# Designing a minibinder against a Hymenobacter CHRD domain-containing protein

The target was a CHRD domain-containing protein from Hymenobacter.

Target sequence: MLKKLASGFLFLLSLATFSACDQFDLNDLRKKAPPSLPEISLSARLTGSQLVPAGTGGLGSFTATYNQQTNVLAYTVAFNTSLAGAISVQELHLHRGAAGTVGPIAYTLPSTTNGTITLTKADEALLLDGSLYVDAETRFREGQPLVAVSRGAIMRQ

Starting binder: GEEEEEEEEEAEAEMRELIEMFMDLYDKYESMTPKEFSKYAKAQRKKIKKTKNEDVRDVAMSIFNPIVYQIREERGGGEEEEEEEEEEQ

Modelled complex:
Amino acid sequence: MLKKLASGFLFLLSLATFSACDQFDLNDLRKKAPPSLPEISLSARLTGSQLVPAGTGGLGSFTATYNQQTNVLAYTVAFNTSLAGAISVQELHLHRGAAGTVGPIAYTLPSTTNGTITLTKADEALLLDGSLYVDAETRFREGQPLVAVSRGAIMRQ
Amino acid sequence: GEEEEEEEEEAEAEMRELIEMFMDLYDKYESMTPKEFSKYAKAQRKKIKKTKNEDVRDVAMSIFNPIVYQIREERGGGEEEEEEEEEEQ
Repeated sequence: MLKKLASGFLFLLSLATFSACDQFDLNDLRKKAPPSLPEISLSARLTGSQLVPAGTGGLGSFTATYNQQTNVLAYTVAFNTSLAGAISVQELHLHRGAAGTVGPIAYTLPSTTNGTITLTKADEALLLDGSLYVDAETRFREGQPLVAVSRGAIMRQ
Repeated sequence: GEEEEEEEEEAEAEMRELIEMFMDLYDKYESMTPKEFSKYAKAQRKKIKKTKNEDVRDVAMSIFNPIVYQIREERGGGEEEEEEEEEEQ
């Protein structure tokens, strides 16, 4: 008499366990992190109108990508070819500062054409806020001072 | 092509002549009184304004103005600095 009741109970128990297993995989899919954050595109027009005191000419452009995971800014500078051959840009700097001010140097760029720098967290915030600018500097003759010849506020594209 | 290359070469040559002016400005200003320097700077500005290529003229002016500003700062240009700062509003 007792053996017949046990068989029906075991069959019903098998069906309940199958349904429970399928529902727990959804959380694993949600926990998969997406790939790293996309890089941020930035640019600046290198102009005389952004210098202090202001001029009216342009000299080139600065373009960059910023990696928020590595804190690396990768940049490329292009100068107007008709004028760039006459002006020997010797240094590029990133400065901390608003438009119309001359702010302190934050970074000296390793190359006047392309390169990378690594930002601090504080300077990342300034970059993304539009509070960093780039300038280009030259010395016309040995023994003369460096002169900023163009400047551009760095803006997200 | 060939026409664009000639225009670029001419613009570079004009810019080099103006760069020589900037070199001369740095060489000469110490031998001038502030009044002589102001007169000299006005004459050089007129030369820049006569440059044929508009891009060369604009870039050269953008370089010239900071040079003049720096020289005035070196010579005690506090009064001129105050006047210029009022215009920046």

No experiment stands behind the structures or binding outcomes described here; all are predictions.

## The central aromatic patch and neighboring loops

Introduced into the starting binder, M23Q+E74R was a predicted improvement for binding. In binder helix 1, Q23 kept methionine's contacts with target F140, R141 and Q144, while its amide added a hydrogen bond to the F140 backbone. In helix 3, R74 reached target P145, where glutamate had found no lasting partner. Either substitution could have helped. This variant became the reference, the best design so far and the basis for the next variant.

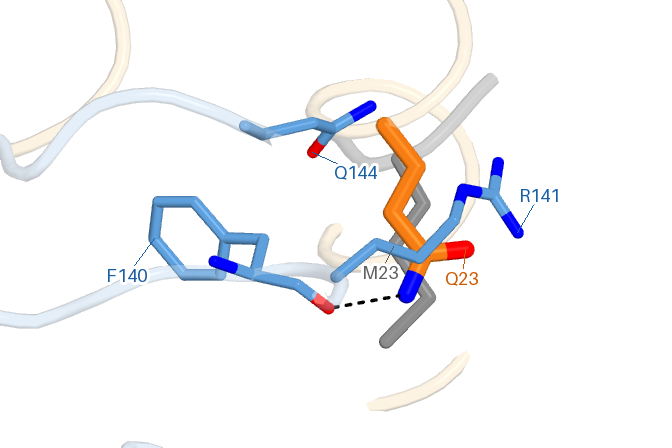
M23Q beside target F140, R141 and Q144, with the old side chain gray, the new one orange and target residues blue. In every panel, a dashed line is a polar contact in that particular model; a bond that most other predictions lack is treated as absent in the text.

Once F22V+D58Y was introduced, the modelled interaction weakened sharply. Binder V22, in helix 1, still met target F140, but without an aromatic ring. In helix 3, Y58 only grazed target T56 and G57, whereas aspartate had rested against T56 and made a backbone hydrogen bond. Binder Q23 and D27 also lost hydrogen bonds to target Q144, so the cost may have been spread over both loops. The reference stood.

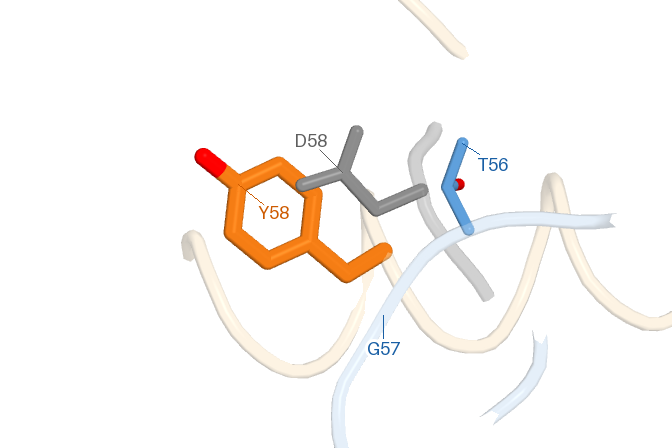
D58Y near target T56 and G57.

The I19L+Y26Q variant was predicted to bind far worse and was discarded. In helix 1, leucine at position 19 kept target F140 and exchanged A86 for I87. Binder Y26 had lain against target Q144 and P145, but glutamine reached only Q144, and binder Q70 lost its hold on target P145 and L146. The broad tyrosine ring may have helped seat this loop.

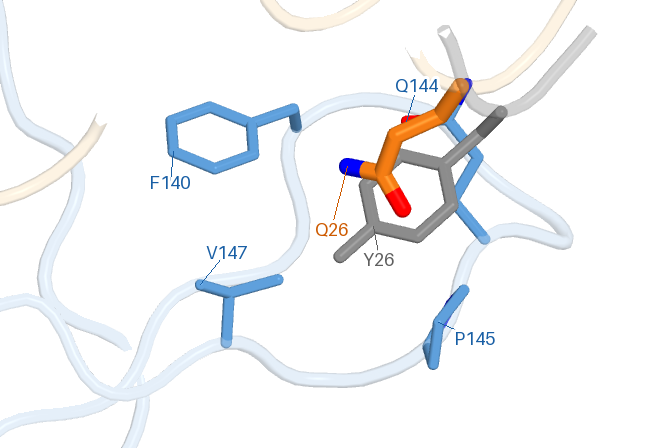
Y26Q with target F140, Q144, P145 and V147.

The binder bearing Y26Q+D27Y was expected to hold the target much less well than the reference, which was retained. Glutamine again reached only target Q144, and binder Q70 again lost its contacts. Tyrosine at the adjacent binder position 27 touched target R141 but, being uncharged, could not replace aspartate's salt bridge. Both losses plausibly mattered.

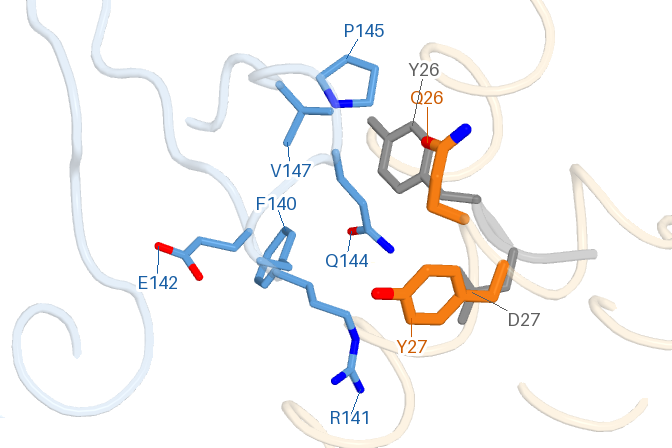
Y26Q+D27Y with target F140, R141, E142, Q144, P145 and V147.

The next change was M15F+Y26S, and the computed outcome was a steep decline. In helix 1 of the reference, M15 lay against target A86 and I87, and Y26 against target Q144 and P145. The variant could not be placed reliably on the target and was dropped. A rigid ring might fit poorly where flexible methionine had been, and serine would cover little of the loop, but both ideas remained conjecture.

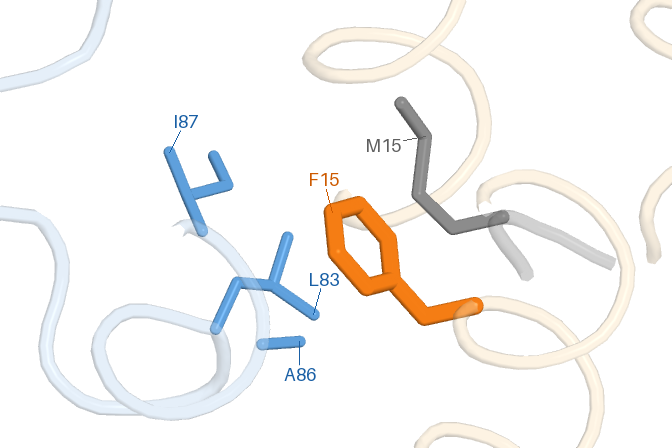
M15F beside target L83, A86 and I87.

Introduced into the reference, I19V+R74F improved predicted binding, and both substitutions were carried forward. Binder V19 kept target F140 and traded A86 for I87. Leucine had made the same trade in a much poorer variant, so that contact alone did not explain the gain. Binder F74 met target P145, as arginine had, and may have suited it better because aromatic rings stack well on proline. Meanwhile, binder Y26 shifted from target P145 toward F140 and R141, and binder Q23 and D27 gave up their hydrogen bonds to target Q144.

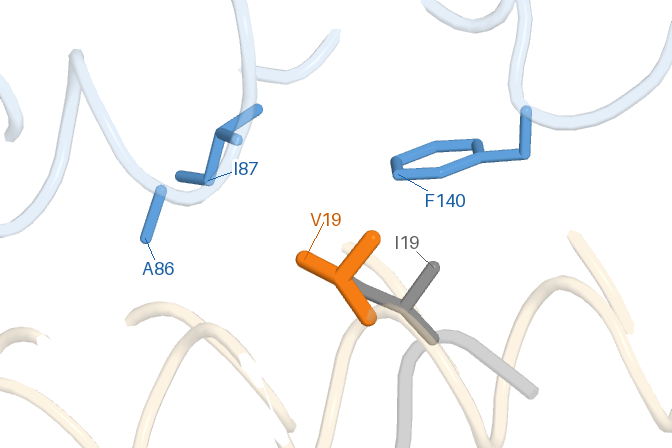
I19V with target A86, I87 and F140.

With R16N+Y26K in place, the predicted interaction weakened greatly, and the reference was kept. In helix 1, R16 had leaned on target A86, while Y26 had covered target F140, R141 and Q144. No trustworthy arrangement of the new complex emerged. Lysine would remove the ring and bring a positive charge near target R141, which might have been unfavorable.

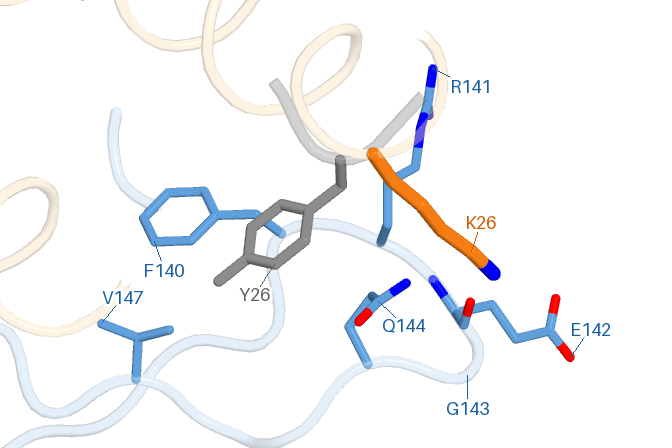
Y26K, laid onto the earlier design's pose, with target F140, R141, E142, G143, Q144 and V147.

## The glycine-rich loop and the rings of helix 1

The F22Y+V59N variant bound better in the prediction and became the reference. Binder Y22 preserved the aromatic contact with target F140. In helix 3, valine at position 59 had touched target G57; asparagine also reached G58 and hydrogen-bonded to its backbone. Glycine leaves the backbone accessible, so a short amide plausibly suited this loop, although its effect was not separated from that of F22Y.

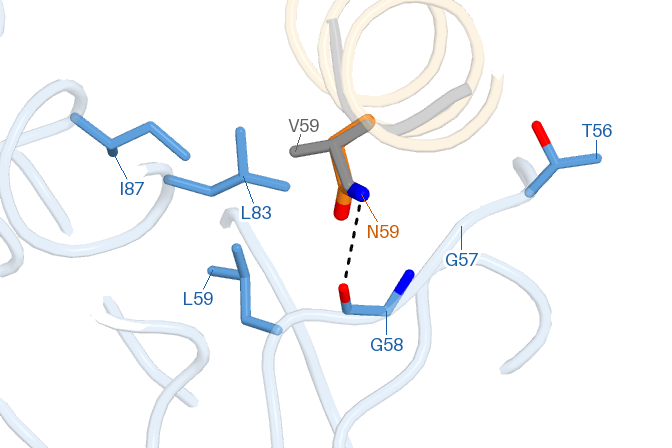
V59N among target T56, G57, G58, L59, L83 and I87.

The binder bearing R16K+Y26F was predicted to stick far less well than the reference and was set aside. Binder K16 still touched target A86, and F26 kept tyrosine's partners while adding target V147. Binder Q70 lost target P145, but other contacts appeared, so the contacts did not account for so large a decline. The tyrosine hydroxyl or the arginine guanidinium group may have mattered.

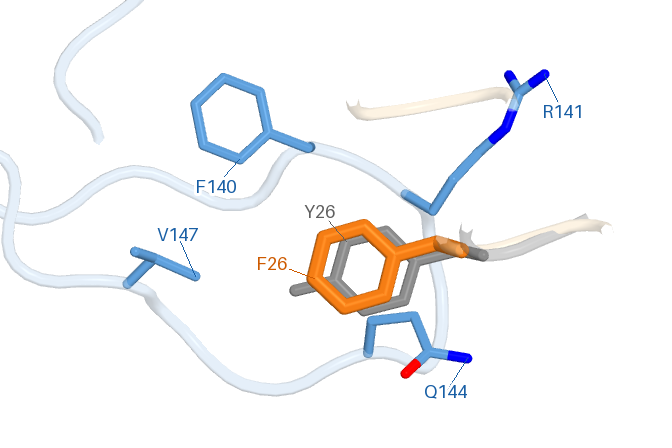
Y26F with target F140, R141, Q144 and V147.

The binder was next given A11S+Y22E, and predicted binding fell steeply. In helix 1, A11 had only brushed target L83, whereas Y22 had rested on target F140. The variant had no dependable bound structure and was not kept. A carboxylate in place of a ring beside the nonpolar F140 seemed the likelier cause.

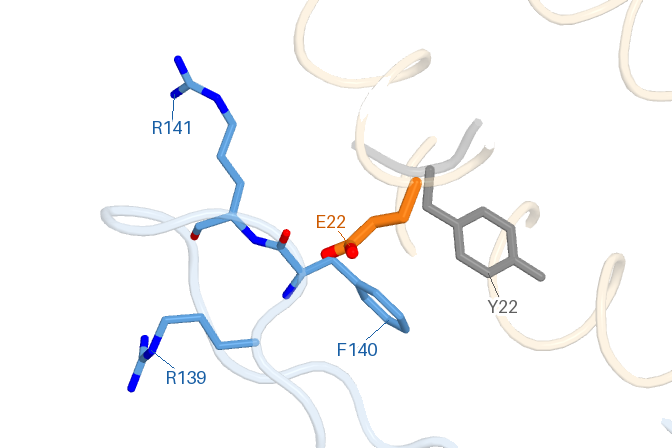
Y22E, superimposed on the earlier design's pose, with target R139, F140 and R141.

## Helix 1 and the target's helical segment

Introduced into the reference, E12R+I67V was a major setback for computed binding and was rejected. In helix 1, position 12 exchanged its contact with target S82 for a hydrogen bond to the T81 backbone. In helix 3, the shorter V67 retained target F140 but no longer reached V147. Lost nonpolar contact may have outweighed the new bond.

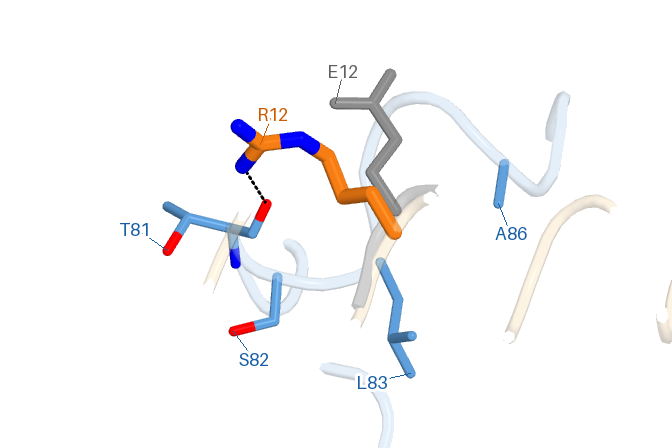
E12R near target T81, S82, L83 and A86.

Once E12A+M15Q was introduced, the modelled interaction became much weaker, leaving the reference unchanged. Binder A12 let go of target S82. Binder M15 had spanned target L83, A86 and I87, but glutamine touched only I87, suggesting that a polar amide served this hydrophobic patch poorly. Binder N59 also lost its hydrogen bond to target G58.

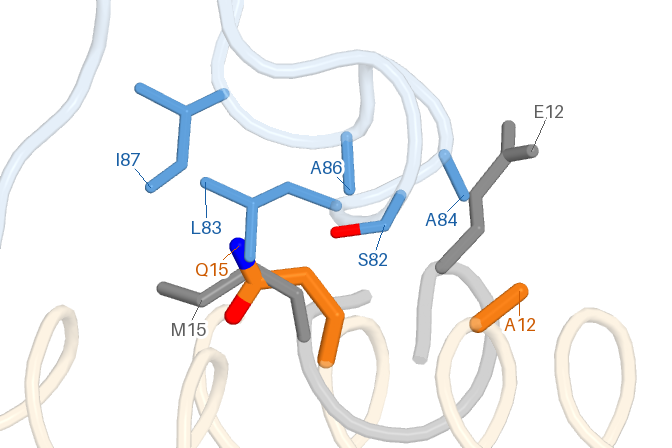
E12A+M15Q with target S82, L83, A84, A86 and I87.

The E12L+Y26M variant was computed to bind far worse and was abandoned. Its position on the target was too uncertain to show what replaced the contacts of binder E12 with target S82, or of binder Y26 with target F140, R141 and Q144. Methionine, though hydrophobic, offered neither tyrosine's flat face nor its hydroxyl.

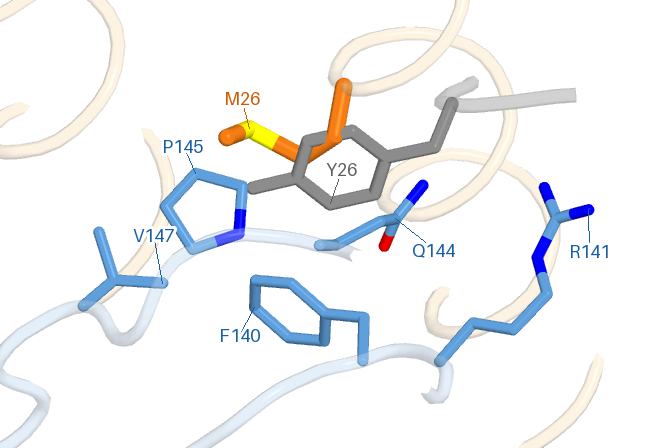
Y26M with target F140, R141, Q144, P145 and V147.

The binder bearing A11I+E12L was expected to stick less well than the reference and was not adopted. Binder I11 pressed against target S82 and L83, where alanine had scarcely reached L83, and position 12 moved from target S82 to G85 and A86. Added nonpolar contact thus brought no net benefit, for reasons the contacts did not reveal. The decline was milder than with E12L+Y26M, suggesting that Y26M had contributed there.

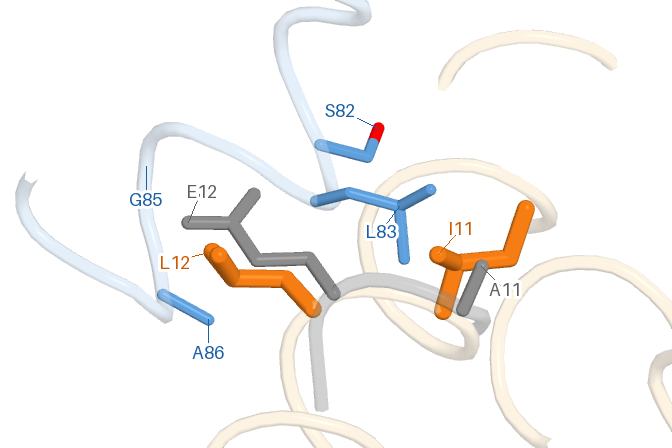
A11I+E12L beside target S82, L83, G85 and A86.

## The binding face of helix 3

The next change was V56S+Q70L, and the outcome was a large predicted decline. In helix 3, V56 had made only glancing contact with target L83, while Q70 had lain against target P145. The variant yielded no reliable complex and was dropped. Leucine could not offer the hydrogen bond to the target L146 backbone that glutamine had made in some designs, but the cause remained unresolved.

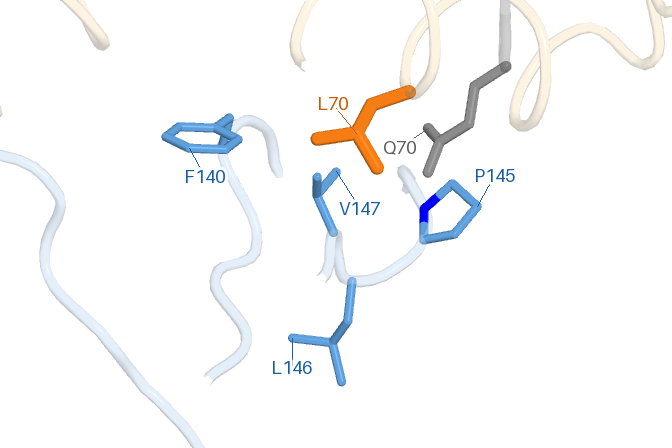
Q70L, laid onto the earlier design's pose, with target F140, P145, L146 and V147.

Introduced into the reference, Y26A+I63R was a severe setback for predicted binding and was discarded. Binder I63, in helix 3, had nestled among target I87, F140 and V149. The variant's placement was uncertain, but arginine would presumably have forced a charge into this hydrophobic cluster, while alanine removed the ring beside target F140, R141 and Q144.

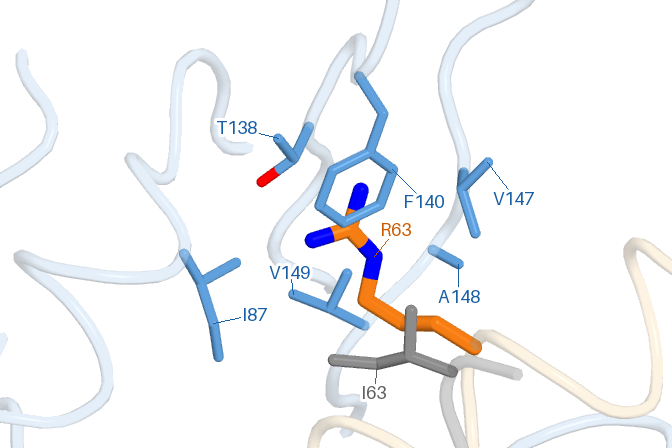
I63R, superimposed on the earlier design's pose, with target I87, T138, F140, V147, A148 and V149.

Once D58A+I63Y was introduced, the predicted interaction persisted at about the same strength, and the reference stayed. Binder A58 kept aspartate's contact and backbone hydrogen bond with target T56, neither of which needed a carboxylate. Binder Y63 met target I87, F140 and V149, just as isoleucine had. The cluster apparently accepted a larger uncharged side chain, although opposing effects of the substitutions could have cancelled.

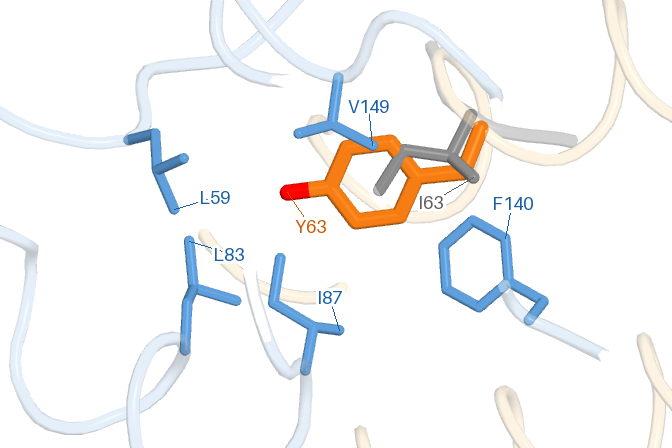
I63Y among target L59, L83, I87, F140 and V149.

## The interface as a whole

The best design was the reference established by F22Y+V59N. It carried I19V+F22Y+Q23 in place of M23, together with V59N+E74F, and was predicted to bind far better than the starting binder, with a confidently modelled interface.

Final binder: GEEEEEEEEEAEAEMRELVEMYQDLYDKYESMTPKEFSKYAKAQRKKIKKTKNEDVRDNAMSIFNPIVYQIREFRGGGEEEEEEEEEEQ

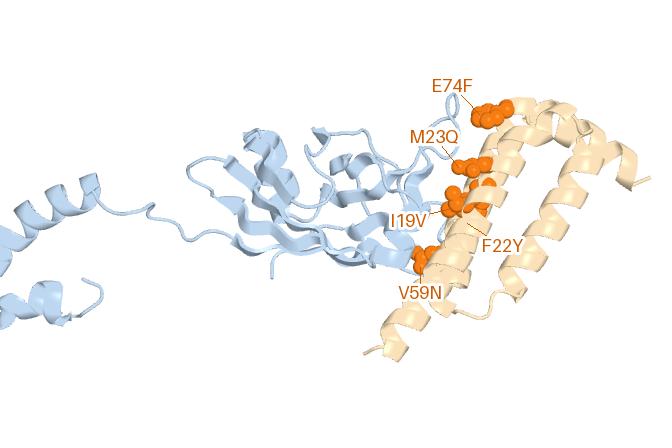
The whole final complex, with the target pale blue, the binder pale orange and side chains that differ from the start as orange spheres.

The predictions favored a binder that surrounded target F140 with nonpolar and aromatic side chains: V19, Y22 and Y26 from helix 1, and I63 and I67 from helix 3. Binder M15 extended this surface over target L83, A86 and I87, while binder Q70 and F74 met target P145. Polar groups were favored where they had specific partners: binder Q23 and N59 with the backbones of target F140 and G58, and binder D27 with the charge of target R141.

The clearest thing to avoid was replacing binder Y26, since every variant that did so was predicted to bind far worse, even with phenylalanine. The predictions also disfavored losing the ring at binder position 22, placing a charge at 63, shortening 67, or replacing M15 or E12. Because substitutions were always made in pairs, each of these single-position preferences remained an inference.